The target is a bacterial KTSC domain-containing protein.

Target sequence: MSAKEDKFKEIFFTIKEELPSASLEIEADNVSITINSNNPDPTKISMEVTDHVYRVIYWDGYAINEYYDYQNFNKALKKFRKFSEKALINIKKFGIK

Starting minibinder sequence: GEEKEIRATFPFAKEGEKEEEANAVIKYYFDEKTRLYNLNVIVDYKGKLYPFNFQSKKYLDKNTLERLIYKIKEALARQ

This is the structural model for those sequences.
């Protein structure tokens, strides 16, 4: 288990404690946390890696995401954590979509 | 897909500040590989330019554009 995977798991468990429906998917070029629901466009935070670019993506339960590209993993991870925190705050405020 | 441009103006204020006009230029195209609309936004607010990136599953009709502007305001508030 890589050191990068451990960092994603730490973020995930913080979310999972508050939102039991959360799931974590780790693939070679994509890591995502999804807040599962009956909504076809669930809240989702992901990091996609292509050609040395780390793209951090936040879907807030609507059809439009927000994303940022980084060349540095630690900067991308910091953004991934911030989006995860934002998602948790939004869901605690407004409910799961 | 062919790149298109929409210009939008909206009132915006950070907490505790007076409302001022922000001007957004939204450049968008449909990306065949992702099957998403790619949306590159530059906001001119108080003489400073702020870049934001979004993708949309939906065509940019009136309702989707309104939702995009809401997301632009959220992103600008974090600056």
């Amino acid at each position: 288990m890589s050191a990068k995977e451990d960092k994603f798991k730490e973020i995930f468990f913080t979310i999972k404690e508050e939102l039991p429906s959360a799931s974590l998917e780790i693939e070679a070029d994509n890591v995502s946390i999804t807040i599962n629901s009956n909504n076809p466009d669930p809240t989702k935070i992901s990091m996609e890696v292509t050609d040395h670019v780390y793209r951090v993506i936040y879907w807030d339960g609507y059809a439009i995401n927000e994303y940022y590209d980084y060349q540095n993993f630690n900067k991308a991870l910091k953004k991934f954590r911030k989006f995860s925190e934002k998602a948790l705050i939004n869901i605690k405020k407004f409910g799961i979509k | 897909g062919e790149e298109k441009e929409i210009r939008a103006t909206f009132p915006f204020a950070k907490e505790g500040e007076k409302e001022e006009e922000a001007n957004a230029v939204i450049k968008y195209y449909f990306d065949e590989k992702t099957r998403l609309y790619n949306l590159n936004v530059i906001v001119d607010y108080k003489g400073k330019l702020y870049p934001f990136n979004f993708q949309s599953k939906k065509y940019l009709d009136k309702n989707t554009l309104e939702r995009l502007i809401y997301k632009i305001k959220e992103a600008l508030a974090r600056q």

All structures here are computed, and each effect on binding reflects a model's assessment of the interface rather than a measurement.

What does p.Leu68Ile do to the starting design, our first reference? The binder's helical Leu68 packs against target Ile64.

Result: Predicted binding is improved, and this candidate becomes the reference. Ile68 still meets Ile64, perhaps with a better fit. Elsewhere, binder Glu74 moves clear of the like-charged target Asp60, while binder Asn38 and Phe54 lose contacts, so the cause is uncertain.

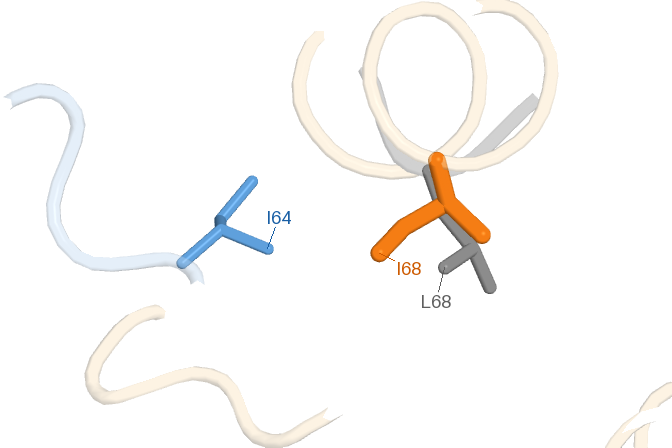
The change p.Leu68Ile beside target Ile64, with the old side chain gray, the new one orange and target residues blue. In every panel, a dashed line is a polar contact in that particular model; some don't hold up in repeat predictions, and the text doesn't count them.

How does p.Glu74Asp fare? Glu74, on the same binder helix, forms a salt bridge with target Lys86.

Result: The candidate is superior by the score and takes over as the reference. Asp74 keeps the bridge with a shorter side chain. It may hold the charge with less flexibility, though the contacts alone do not explain the gain.

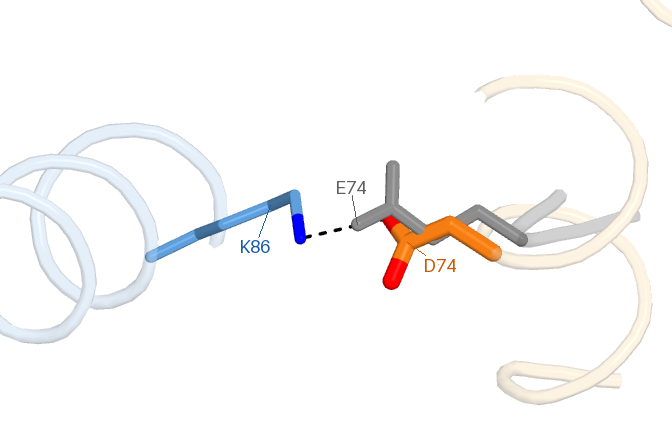
The change p.Glu74Asp beside target Lys86.

What follows from p.Lys58Ile? Lys58 lies in a binder loop and rests against target Ala63.

Result: Predicted binding is weaker. Ile58 only grazes Ala63, suggesting that a short, branched side chain follows this target loop less well than a flexible lysine.

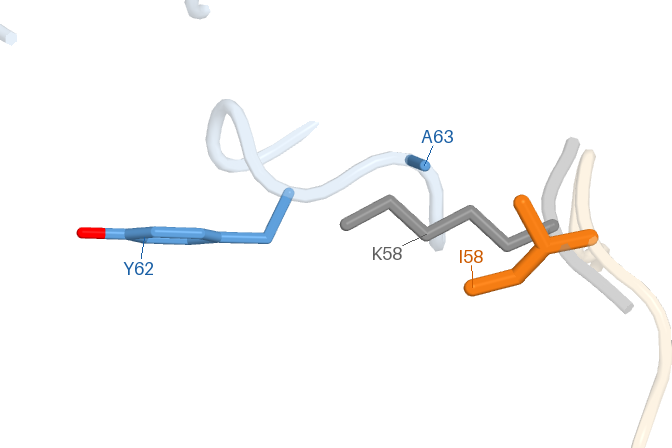
The change p.Lys58Ile near target Tyr62 and Ala63.

And p.Lys57Val, next door? Binder Lys57 forms a salt bridge with target Asp41, packs against Trp59 and Ala63, and shares a backbone hydrogen bond with Ala63.

Result: Predicted binding is greatly reduced. The complex cannot be modelled reliably, so new contacts are unknown. Valine lacks both the charge and the reach of lysine, and either may matter.

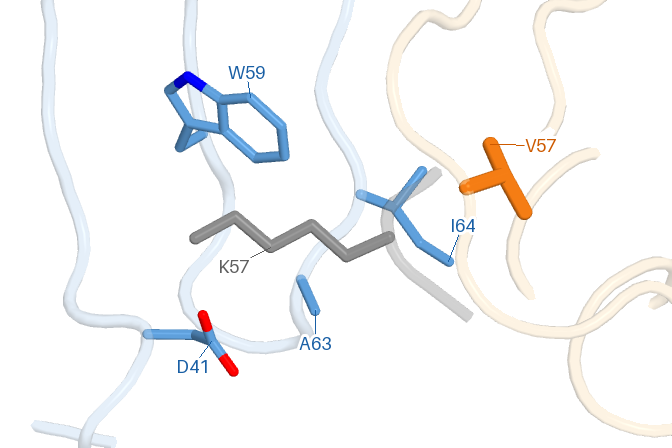
The change p.Lys57Val, overlaid on the earlier design's pose, near target Asp41, Trp59, Ala63 and Ile64.

What about a small polar residue there, with p.Lys57Ser? The binder lysine being replaced again touches target Asp41, Trp59 and Ala63.

Result: This candidate is far inferior by the score. Ser57 retains only the backbone bond to Ala63, and contacts gained by binder Phe54 and Arg67 do not compensate. Together with valine, this suggests that the site needs a long, positive side chain.

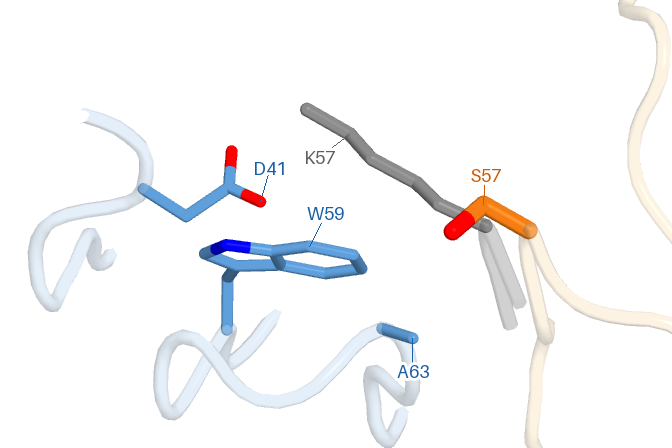
The change p.Lys57Ser near target Asp41, Trp59 and Ala63.

How does one positive residue compare with another in p.Lys71Arg? On the binder helix, Lys71 pairs with target Asp60 and packs against Ile64.

Result: Predicted binding is reduced. Arg71 bridges to target Asp60 and Glu66, packs against Tyr58 and Asp60, and hydrogen-bonds to the Ile64 backbone, but no longer packs against Ile64. That lost packing may matter; a richer network is evidently no guarantee of a better prediction.

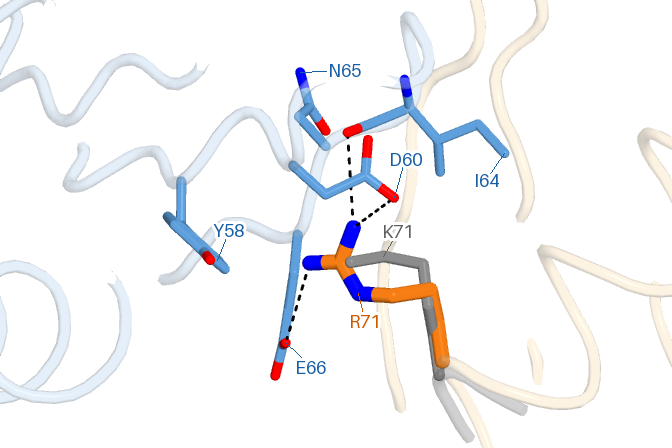
The change p.Lys71Arg among target Tyr58, Asp60, Ile64, Asn65 and Glu66.

What happens with p.Asn53Phe? Asn53 sits in the binder strand that pairs with a target strand, lying against target Tyr67 and bonding to it backbone to backbone.

Result: Predicted binding is much weaker, and no trustworthy arrangement of the complex emerges. A bulky ring may be hard to accommodate where the strands meet.

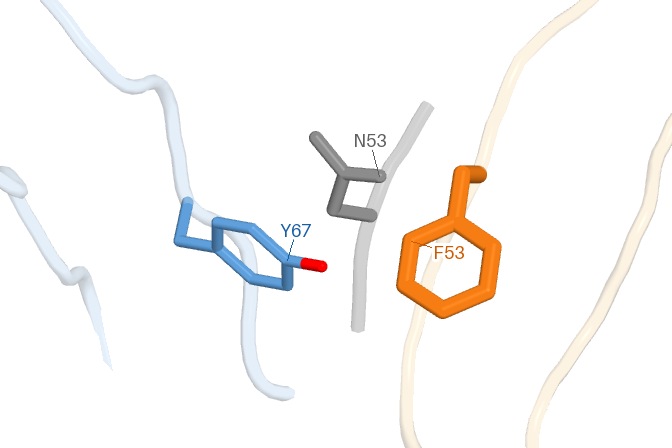
The change p.Asn53Phe beside target Tyr67.

How does p.Asn53Pro compare? It replaces the same binder asparagine, with its packing and backbone bond to target Tyr67.

Result: Again predicted binding is sharply reduced, with the binder's placement left uncertain. Proline has no backbone amide hydrogen and restricts the chain's shape, so it probably disrupts strand pairing.

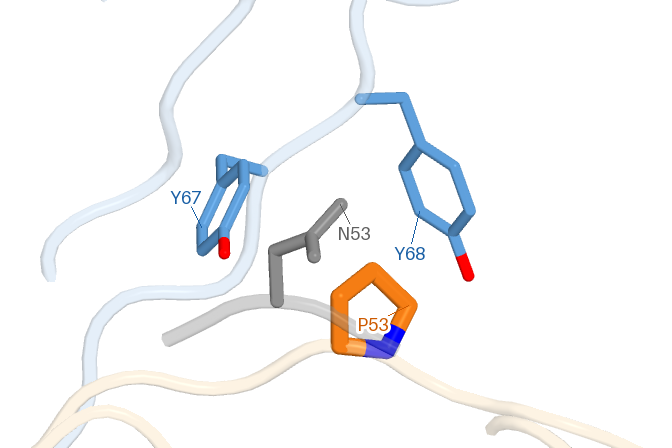
The change p.Asn53Pro near target Tyr67 and Tyr68.

Where does p.Arg78Asn lead? Arg78, at the end of the binder helix, forms a salt bridge with target Glu66 and lies near the positive target residues Lys79 and Lys86.

Result: Predicted binding is stronger, making this the new reference. Neutral Asn78 merely brushes Lys86, and binder Leu36 loses its packing against target Trp59. Relief from charge repulsion plausibly outweighs the lost bridge.

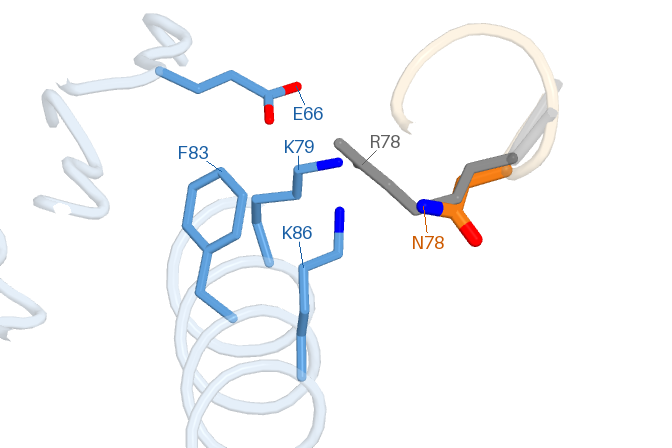
The change p.Arg78Asn near target Glu66, Lys79, Phe83 and Lys86.

What is the effect of p.Arg67Gly? In the reference, the binder's helical Arg67 bridges to target Asp60 and packs against Tyr62 and Ile64.

Result: The candidate is inferior by the score. Gly67 scarcely reaches Ile64, although binder Asn38 and Asn40 gain hydrogen bonds to target Tyr67. The lost bridge and packing are likely causes, and glycine may also loosen the helix.

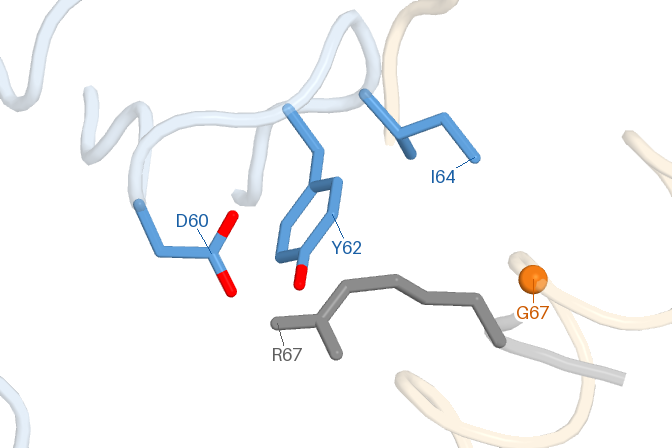
The change p.Arg67Gly near target Asp60, Tyr62 and Ile64.

What if the change is p.Arg67Val? This puts a hydrophobic residue in place of the binder arginine that touches target Asp60, Tyr62 and Ile64.

Result: Here too, predicted binding is weaker. Val67 packs against Ile64, and binder Asn38 and Asn40 again bond to target Tyr67. Both replacements lose Asp60 and Tyr62, so arginine's charge and reach appear to be what counts.

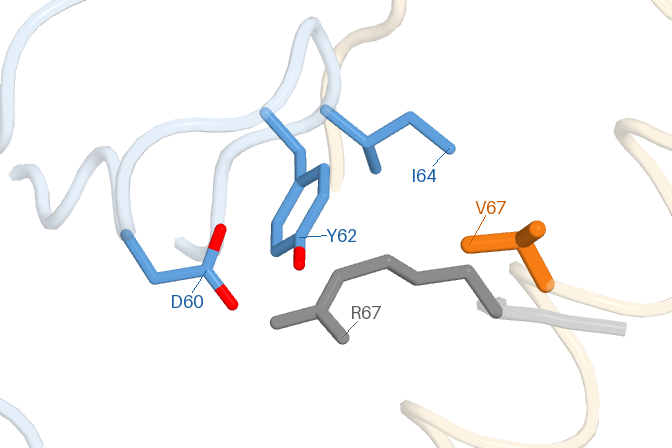
The change p.Arg67Val near target Asp60, Tyr62 and Ile64.

What does p.Asn53Trp bring? Besides its packing and backbone pairing, binder Asn53 now hydrogen-bonds through its side chain to the backbone of target Tyr67.

Result: Predicted binding is greatly reduced. Trp53 preserves the backbone pairing and packs against target Tyr67 and Tyr68, but loses the side-chain bond. As with phenylalanine, aromatic bulk seems a poor substitute for a compact polar group.

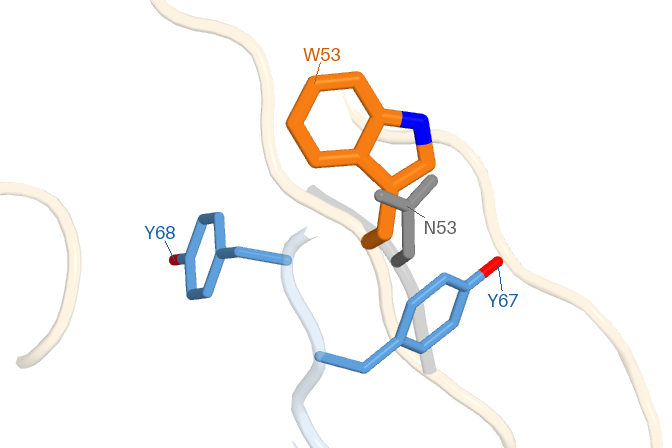
The change p.Asn53Trp near target Tyr67 and Tyr68.

How does the strand respond to p.Phe54Val? Binder Phe54 lies against target Asn65 and Glu66.

Result: Predicted binding is reduced. Val54 makes only glancing contact with the target from Ile64 to Tyr67, and binder Phe52 loses its packing against target Tyr68. The smaller side chain probably leaves this part of the interface underfilled.

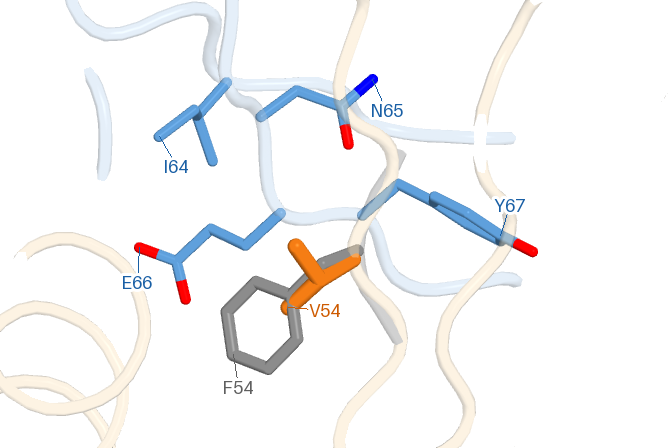
The change p.Phe54Val along target Ile64, Asn65, Glu66 and Tyr67.

What comes of p.Gln55Met? Gln55, in the same binder strand, hydrogen-bonds to target Asn65 through both backbone and side chain, and packs against Asn65 and Tyr67.

Result: Predicted binding is essentially unchanged, and the reference stays. Met55 keeps the backbone bonds and packing, while binder Leu36 and Asn38 regain contact with target Trp59 and Tyr67, respectively. The lost side-chain bond appears dispensable, or is offset by those gains.

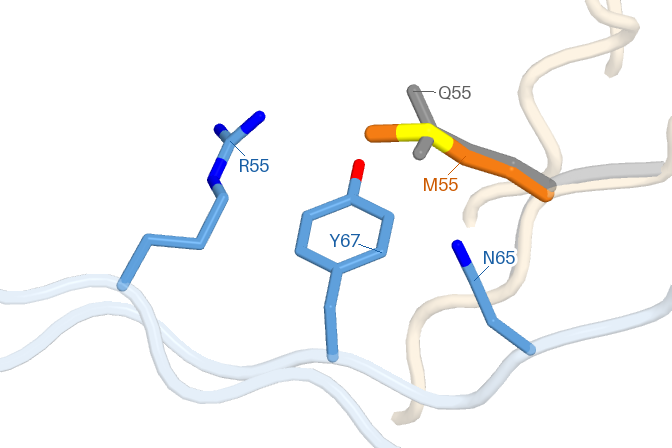
The change p.Gln55Met near target Arg55, Asn65 and Tyr67.

What does an added hydroxyl do in p.Phe52Tyr? Phe52, also on this binder strand, packs against target Tyr68.

Result: The candidate is about level by the score, so the reference is retained. Tyr52 likewise packs against Tyr68, suggesting that the ring provides the contact and the hydroxyl adds little.

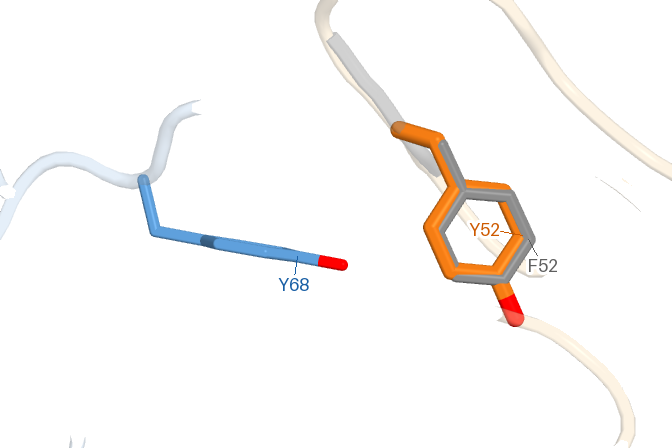
The change p.Phe52Tyr beside target Tyr68.

How does p.Asn53Arg turn out? Binder Asn53 packs against target Tyr67 and bonds to its backbone through both main chain and side chain.

Result: Predicted binding is weaker, though the drop is smaller than for the other replacements here. Arg53 keeps the backbone pairing and packing and bridges to target Asp69, but approaches the positive target Arg55. Binder Phe52 also loses contact with target Tyr68. Repulsion may contribute, but every replacement tried lacks asparagine's small amide, which is the likelier common cause.

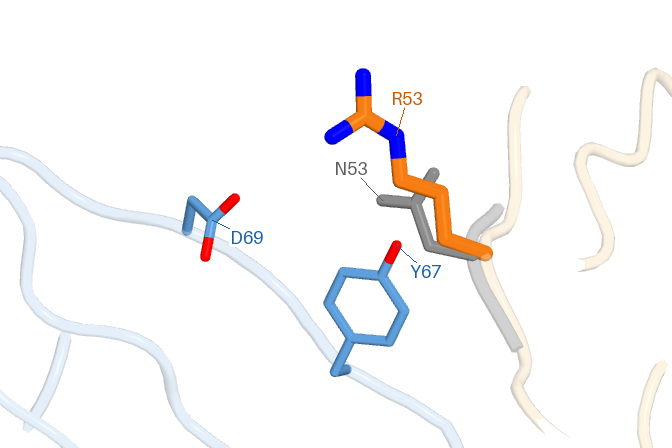
The change p.Asn53Arg near target Tyr67 and Asp69.

The best design overall carries p.Leu68Ile/p.Glu74Asp/p.Arg78Asn. Its predicted binding is much stronger than that of the starting design, and its interface is modelled with confidence.

Final sequence: GEEKEIRATFPFAKEGEKEEEANAVIKYYFDEKTRLYNLNVIVDYKGKLYPFNFQSKKYLDKNTLERIIYKIKDALANQ

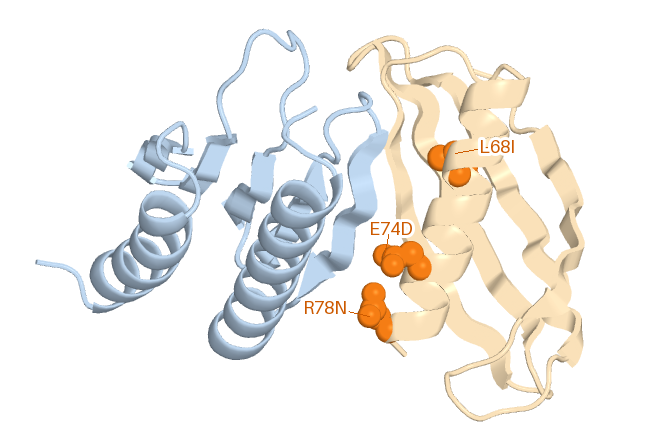
The final complex, with the target pale blue, the binder pale orange and side chains that differ from the start as orange spheres.

What, then, does this target want? The predictions favor a binder strand paired with target Asn65 and Tyr67. Along that strand, they favor a compact amide at position 53 and a large hydrophobic ring at 54, while accepting phenylalanine or tyrosine at 52 and glutamine or methionine at 55. In the binder loop, they favor Lys57 reaching target Asp41 and Trp59, and Lys58 against Ala63.

On the binder helix, the predictions favor Arg67 and Lys71 beside target Asp60, with both joining Ile68 around target Ile64. Near target Lys86, they prefer a short acidic residue at binder position 74 and a neutral one at 78. They argue against proline or bulky residues at 53, shorter side chains at 54, 57, 58 or 67, and arginine at 71 or 78, even where it offers an extra salt bridge.